# Mutating a nanobody against a LACTB2 winged helix domain-containing protein

The target was a bacterial LACTB2 winged helix domain-containing protein, possibly a single domain of it.

Target sequence: MVPSGHGEPIVDHVALIDDRIAKHERRKEKIYKLIAEQPRSGFELAQAIWGNVAVTQAFLTLSEVIGHADLLVNEGRVREAKDGEVVRYEATA

Starting nanobody, numbered sequentially along the chain: EVQLVESGGGLVQAGGSLRLSCVASGISVATNTIAWYRQPPGNERDWVATIEVRGISYADSVKGRFTVSRDNAKNTLYLQMNSLEPEDTATYYCWDLDDWIWGQGTLVTVSS

Predicted structure:
């Protein structure tokens, strides 16, 4: 790897922050689309995204999902619904 | 649309080498964190290696034998696999941690 352009100071910081925000927004929208297809629990969301890796790395995958889903709840786009002992996210619209 | 497409799998004898490619579109391999996973027949997907802006990390089982590299101009990641063992037989996948996209996989079979 050629180091040219690597680690540019102030411009790199702003570009990296903007890129991270955009990626976070795309992940949040992917979570919303899955919830809009059908109500899903956090674990069901993790399985839909990671497949069987969600089983072997449940803490990490579940934490990622819940973080994004909670933002959607705060925005009023989804709500939590209890179905017996399981909590599922569902779209408000 | 974000896509990852793996290629380069095949049948190889133990001790041999193989290079896999992961061609990305809709994202940049230069800035995204991307990992290689593998799924042995009848087993779960196992982590192999991760490449991110700051560096590369490998699972203990492949250190010294496998090397990840990227070609930013072709928006492609490579997995160079040397000293292959029958235990390396698996379908190999790219995973984009930033956009949560799996490739469809490429099968590597290592015969004894």
């Amino acid at each position: 790897m050629v180091p040219s352009g690597h680690g540019e100071p102030i411009v790199d910081h702003v570009a990296l922050i903007d890129d991270r925000i955009a990626k976070h927004e795309r992940r949040k929208e992917k979570i919303y689309k899955l919830i809009a297809e059908q109500p899903r629990s956090g674990f069901e969301l993790a399985q839909a995204i990671w497949g069987n890796v969600a089983v072997t790395q449940a803490f990490l995958t579940l934490s990622e999902v819940i973080g994004h889903a909670d933002l959607l709840v705060n925005e009023g786009r989804v709500r939590e619904a209890k179905d017996g002992e399981v909590v599922r996210y569902e779209a408000t619209a | 649309e974000v896509q990852l497409v793996e290629s380069g799998g095949g049948l190889v004898q133990a001790g041999g080498s193989l290079r896999l490619s992961c061609v990305a579109s809709g994202i940049s391999v230069a800035t995204n964190t991307i990992a290689w996973y593998r799924q042995p027949p009848g087993n779960e997907r196992d982590w192999v290696a991760t490449i991110e802006v700051r560096g590369i990390s490998y699972a203990d089982s492949v250190k010294g034998r496998f090397t990840v590299s990227r070609d930013n101009a072709k928006n492609t990641l490579y997995l160079q696999m040397n000293s292959l063992e029958p235990e390396d037989t698996a379908t190999y996948y790219c995973w984009d941690l930033d956009d949560w996209i799996w490739g469809q996989g490429t099968l590597v079979t290592v015969s004894s």

Every structure and every effect on binding described here came from computation, not experiment.

## Trial 1: Asn32 to Asp, Gly55 to Ser, Trp100 to Phe

By the model's reckoning, mutating Asn32 to Asp, Gly55 to Ser and Trp100 to Phe gave a far weaker binder than the starting design, which served as the first reference. Originally, Asn32 hydrogen-bonded to target Lys23, Gly55 made no steady contact, and Trp100 nestled among target residues including Ile31, Ile49 and Trp50. The variant could not be placed reliably on the target, and no single mutation could be blamed.

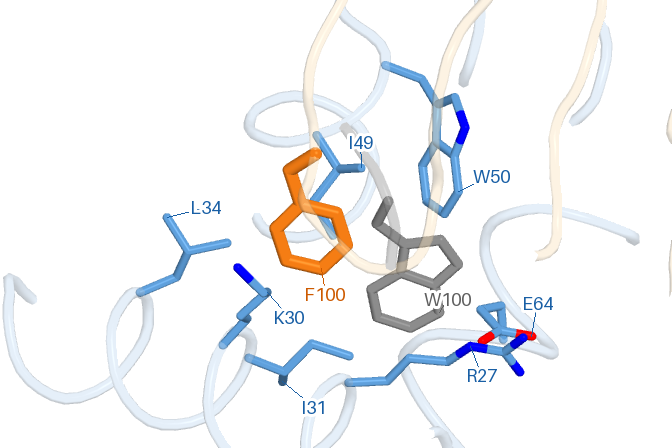
Trp100 to Phe near target Ile31, Ile49 and Trp50, with the old side chain gray, the new one orange and target residues blue. Each close-up shows one of several predicted models, with close polar atoms joined by dashes; only those that persist from model to model count as bonds in the text.

## Trial 2: Arg54 to Glu, Ser57 to Asn, Asp99 to Asn

With Arg54 to Glu, Ser57 to Asn and Asp99 to Asn, the predicted grip loosened greatly. Of the original residues, only Asp99 had engaged the target steadily, through a salt bridge to Arg26. Losing that charge may have mattered, but the mutations came together and yielded no trustworthy complex to inspect.

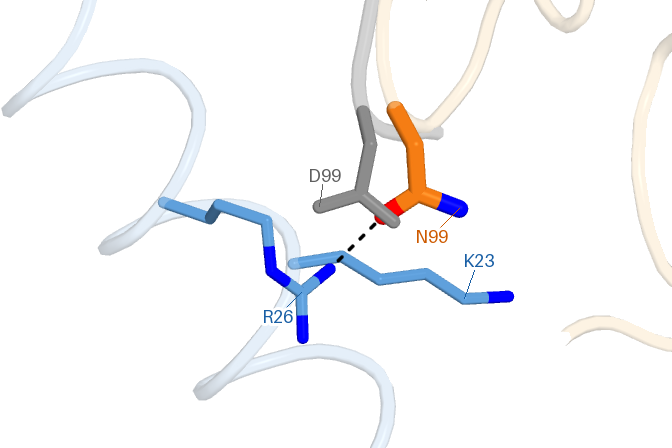
Asp99 to Asn, with target Lys23 and Arg26.

## Trial 3: Leu97 to Gln

As for Leu97 to Gln, the nanobody was predicted to bind better, and it became the reference. In the CDR3 loop, leucine had made no lasting contact, while glutamine just grazed target Arg27 and Trp50. A polar amide may suit these surroundings, though such faint contacts explained little.

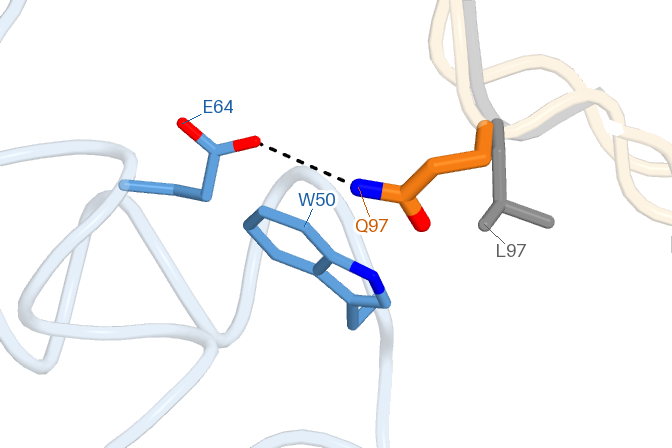
Leu97 to Gln, with target Trp50 and Glu64.

## Trial 4: Ser28 to Thr, Asn32 to Asp, Asp98 to Glu

The model judged the variant with Ser28 to Thr, Asn32 to Asp and Asp98 to Glu a stronger binder, and all three mutations were carried forward. In CDR1, Thr28 gained a backbone hydrogen bond to target Lys23. Asp32 replaced a hydrogen bond to that lysine with packing against it and salt bridges to target Arg20 and Lys23, despite lying near the target's like-charged Asp19. Binder Thr31 also settled against target Leu16.

Glu98 kept the salt bridge and backbone hydrogen bond to target Arg27 but gave up the contacts with Lys23. Better charge pairing along this basic helix was a plausible cause, although no mutation was tested alone.

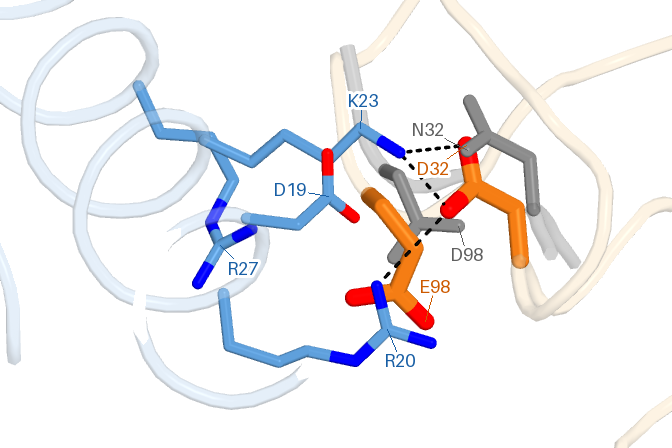
Asp98 to Glu and Asn32 to Asp, with target Asp19, Arg20, Lys23 and Arg27.

## Trial 5: Gln97 to Pro

The modelled grip of the Gln97 to Pro variant loosened sharply. Glutamine had brushed target Arg27, Trp50 and Glu64, whereas proline brushed only Arg27. Farther away, binder Thr28 lost its hydrogen bond to target Lys23, and binder Thr31 and Asp32 lost their packing. Proline restricts the backbone, so it may have reshaped CDR3 and shifted how CDR1 met the target.

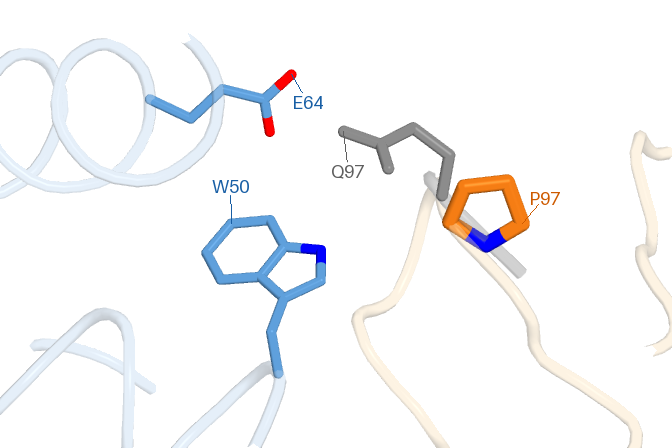
Gln97 to Pro, with target Trp50 and Glu64.

## Trial 6: Asp99 to Gln

After Asp99 to Gln, the nanobody ended up binding worse in the prediction. The salt bridge to target Arg26 became a hydrogen bond, while the backbone hydrogen bond to target Lys30 remained. Glutamine also leaned on target Lys23, but the exchange apparently did not pay for the lost charge pair.

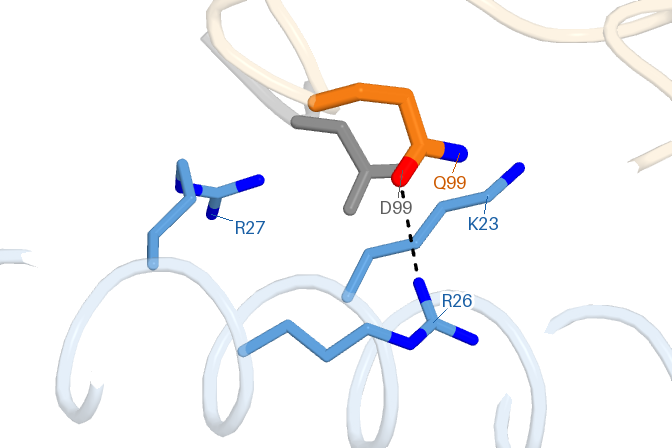
Asp99 to Gln, with target Lys23, Arg26 and Arg27.

## Trial 7: Asp99 to Trp

The Asp99 to Trp variant was computed to be a weaker binder than the reference. Tryptophan lay against target Arg26, replacing both the salt bridge and the backbone bond to Lys30. Binder Gln97 gained a hydrogen bond to target Glu64, and binder Glu98 met target Lys23, but CDR1 lost contacts at Thr28, Thr31 and Asp32. The bulky ring may have displaced that loop.

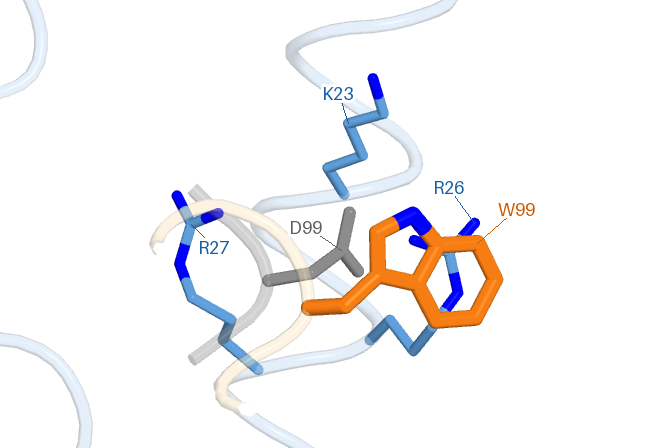
Asp99 to Trp, with target Lys23, Arg26 and Arg27.

## Trial 8: Asp99 to Leu

With Asp99 to Leu, the predicted grip tightened, and this variant became the reference. Leucine gave up the polar bonds to target Arg26 and Lys30 and rested against target Lys23, which binder Ile27 now reached too.

A lysine carries a hydrocarbon stretch below its charged tip, and a medium-sized nonpolar side chain may have fitted it well. On that reading, glutamine reached the same lysine but was too polar, and tryptophan was too large.

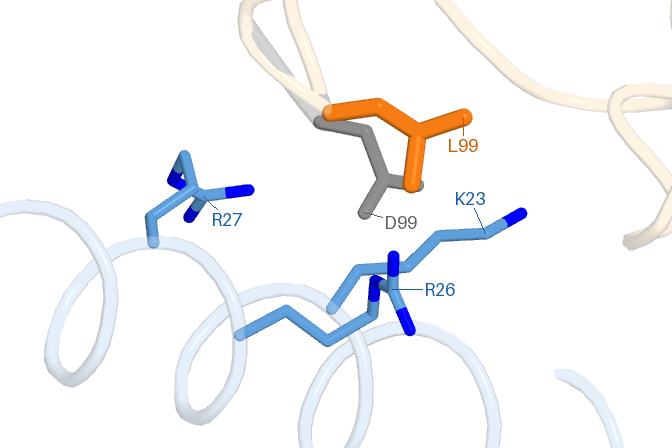
Asp99 to Leu, with target Lys23, Arg26 and Arg27.

## Trial 9: Thr31 to Trp

As for Thr31 to Trp, predicted binding worsened. Tryptophan kept the contact with target Leu16 and the backbone bond to Arg20, and reached Asp19, but lost threonine's other hydrogen bond to Arg20. Although binder Leu99 now met target Arg26, binder Ile27 and Thr28 let go of target Lys23. The ring probably made room for itself at its neighbors' expense.

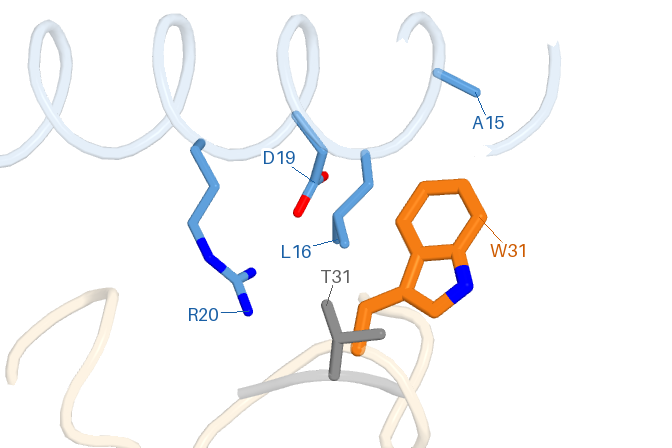
Thr31 to Trp, with target Ala15, Leu16, Asp19 and Arg20.

## Trial 10: Gln97 to His

By the model's estimate, the Gln97 to His variant was about as good a binder as the reference, which kept glutamine. Histidine turned several glancing contacts into packing and a hydrogen bond with target Glu64. The closer contact brought no clear benefit, for reasons the structure did not reveal.

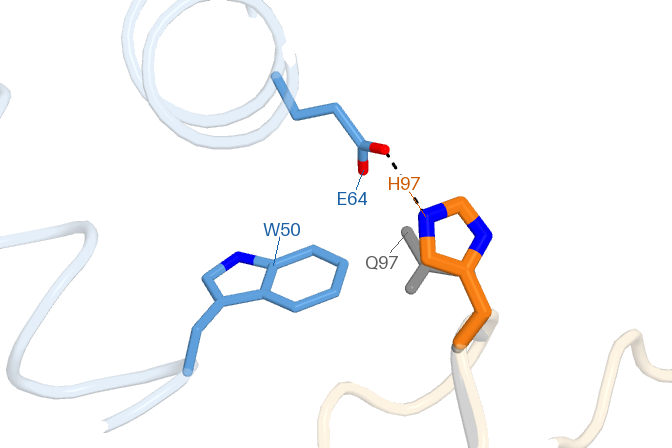
Gln97 to His, with target Trp50 and Glu64.

## Trial 11: Arg54 to Glu

The computed grip of the Arg54 to Glu variant neither tightened nor loosened appreciably, and the mutation was not kept. Neither side chain at this CDR2 position touched the target steadily, though binder Glu98 gained a salt bridge to target Arg20. This tolerance suggested that the charge reversal alone had not caused the loss in trial 2.

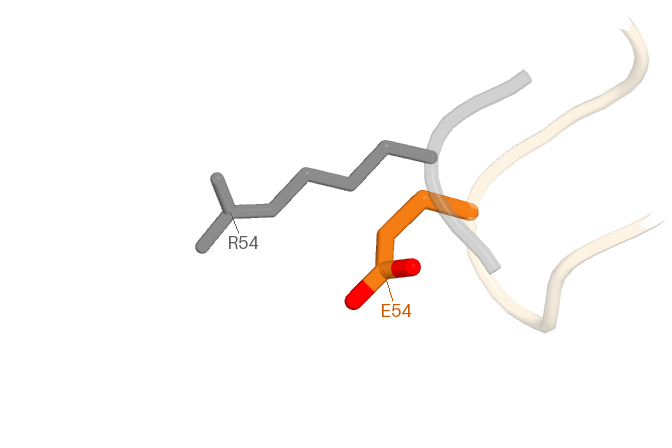
Arg54 to Glu, with no target residue close enough to draw.

## Trial 12: Thr31 to Ser

With Thr31 to Ser, the nanobody was expected to bind about as well as before, so the reference stood. Serine retained the backbone hydrogen bond to target Arg20 but lost the other bond to it and the contact with target Leu16. Those interactions thus seemed dispensable, which supported bulk as the trouble with tryptophan.

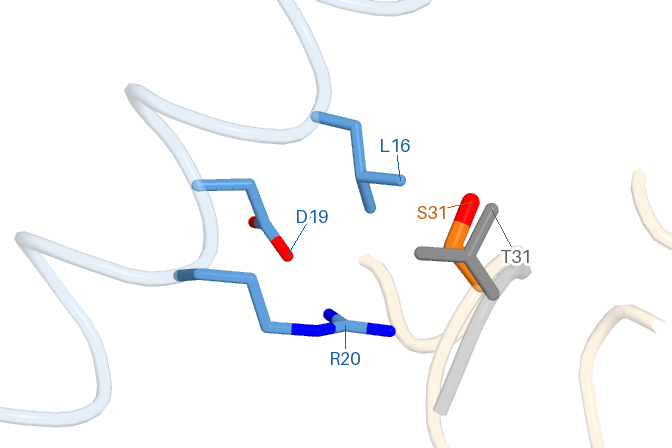
Thr31 to Ser, with target Leu16, Asp19 and Arg20.

## Trial 13: Trp100 to Arg

The model rated the Trp100 to Arg variant a far weaker binder. Tryptophan had sat among target Arg27, Ile31, Ile49, Trp50 and His68, with a backbone hydrogen bond to Lys30. With arginine, no dependable binding arrangement emerged. A positive charge was probably ill suited to a largely nonpolar pocket edged by basic residues.

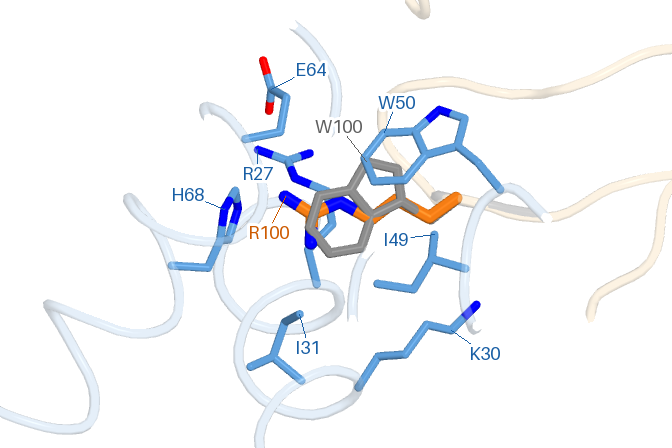
Trp100 to Arg, laid onto the reference pose, with target Arg27, Ile31, Ile49, Trp50 and His68.

## Trial 14: Asp32 to Glu

With Asp32 to Glu, the modelled grip loosened greatly. Glutamate kept the salt bridge to target Lys23 but lost the packing there and the bridge to target Arg20. Binder Ile27, Thr28 and Thr31 also lost contacts, while new ones linked binder Arg45 to target Asn52 and binder Leu99 to target Arg26. Since the charge was unchanged, the extra methylene group likely spoiled a close fit.

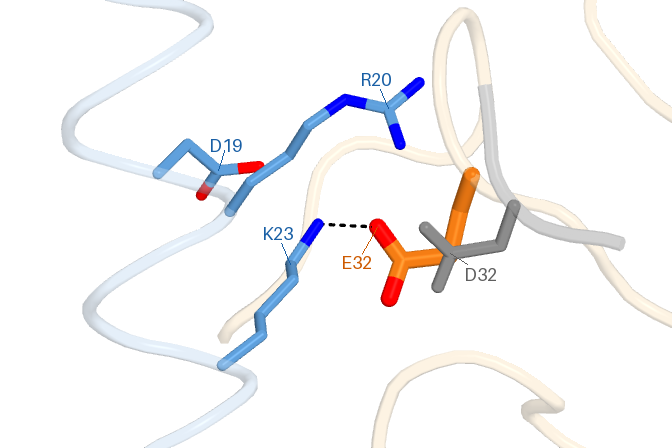
Asp32 to Glu, with target Asp19, Arg20 and Lys23.

## Trial 15: Thr31 to Trp, Arg54 to Glu, Ser57 to Asn

Combining Thr31 to Trp, Arg54 to Glu and Ser57 to Asn left the nanobody binding worse in the model. Positions 54 and 57 made no steady contact before or after. Trp31 spread over target Ala15, Leu16 and Asp19 but lost a hydrogen bond to Arg20, and binder Ile27 and Thr28 again released target Lys23. The resemblance to trial 9 pointed to tryptophan as the likely cause.

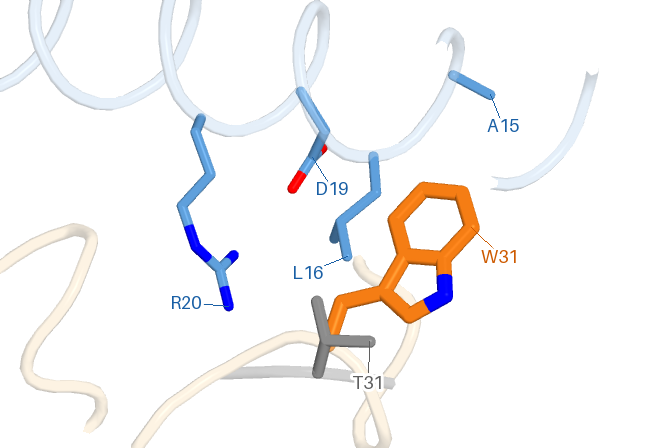
Thr31 to Trp, with target Ala15, Leu16, Asp19 and Arg20.

## Trial 16: Trp100 to Gln

The Trp100 to Gln variant was predicted to be a far weaker binder than the reference. It too had no reliable placement on the target. Because glutamine is neutral, charge repulsion could not explain both this result and the one with arginine. The shared problem was more likely the loss of the broad ring against target Ile31, Ile49 and Trp50.

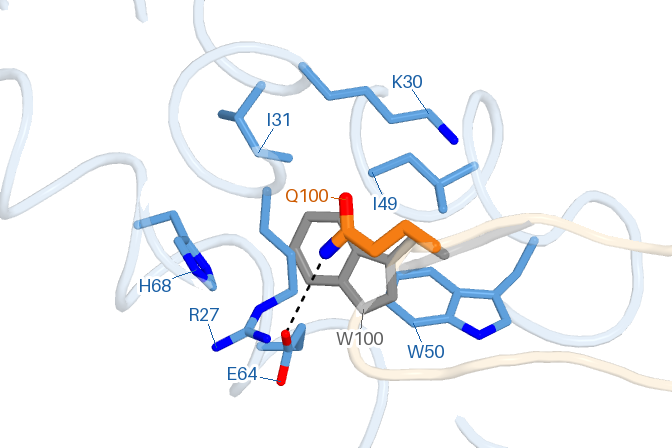
Trp100 to Gln, laid onto the reference pose, with target Arg27, Ile31, Ile49, Trp50 and His68.

## Trial 17: Val53 to Pro, Gln97 to Asp, Glu98 to Asp

With binder Val53 to Pro, Gln97 to Asp and Glu98 to Asp, the computed grip loosened drastically. Pro53 lost a light touch on target Arg20, and Asp97 no longer grazed target Glu64. Asp98 kept the backbone bond to target Arg27 but lost the salt bridge and the packing against target Lys23. Binder Thr31 also parted from target Leu16 and Arg20. The damage could not be assigned to any one mutation.

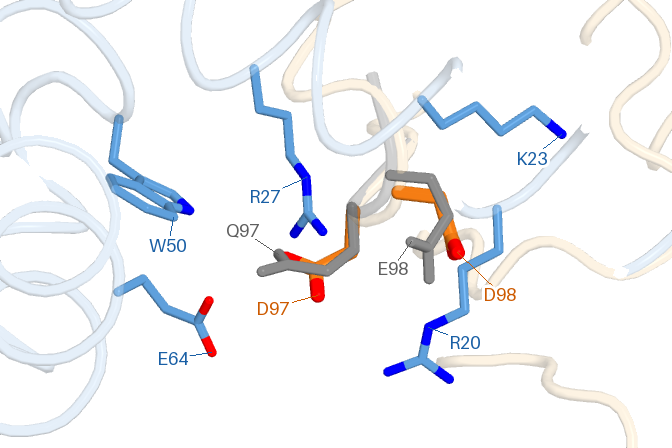
Glu98 to Asp and Gln97 to Asp, with target Arg20, Lys23, Arg27, Trp50 and Glu64.

## The final design and what the target wanted

The best design came from trial 8 and carried Ser28 to Thr, Asn32 to Asp, Leu97 to Gln, Asp98 to Glu and Asp99 to Leu. It was predicted to bind far better than the start, with a confidently modelled interface.

Final sequence: EVQLVESGGGLVQAGGSLRLSCVASGITVATDTIAWYRQPPGNERDWVATIEVRGISYADSVKGRFTVSRDNAKNTLYLQMNSLEPEDTATYYCWDQELWIWGQGTLVTVSS

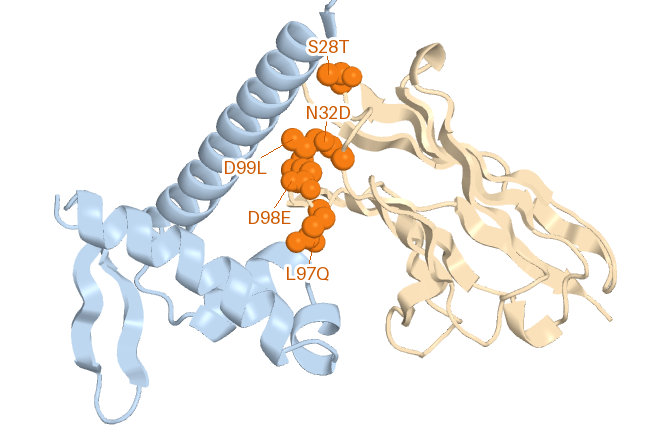
The whole final complex, with the target pale blue, the binder pale orange and the side chains that differ from the start as orange spheres.

The predictions favored a large aromatic anchor, binder Trp100, against target Ile31, Ile49 and Trp50. Binder Trp95 shared that patch, and framework residues Tyr37, Glu44, Arg45 and Trp102 covered target Asn52 and Val53, although these supporting positions were never mutated.

Along the target's basic helix, the favored binder placed a short acid, Asp32, by target Arg20 and Lys23. It also paired Glu98 with target Arg27 and Thr28 with target Lys23, though their separate contributions remained unknown. Position 99 did best with medium-sized, nonpolar leucine, position 31 with small threonine or serine, and position 97 with polar glutamine or histidine. Position 54 accepted either charge.

The predictions argued against polar or charged replacements for Trp100, a longer acid at 32, proline at 97, glutamine at 99, and tryptophan at 31 or 99. New contacts did not pay when they came at the cost of CDR1's hold on target Lys23.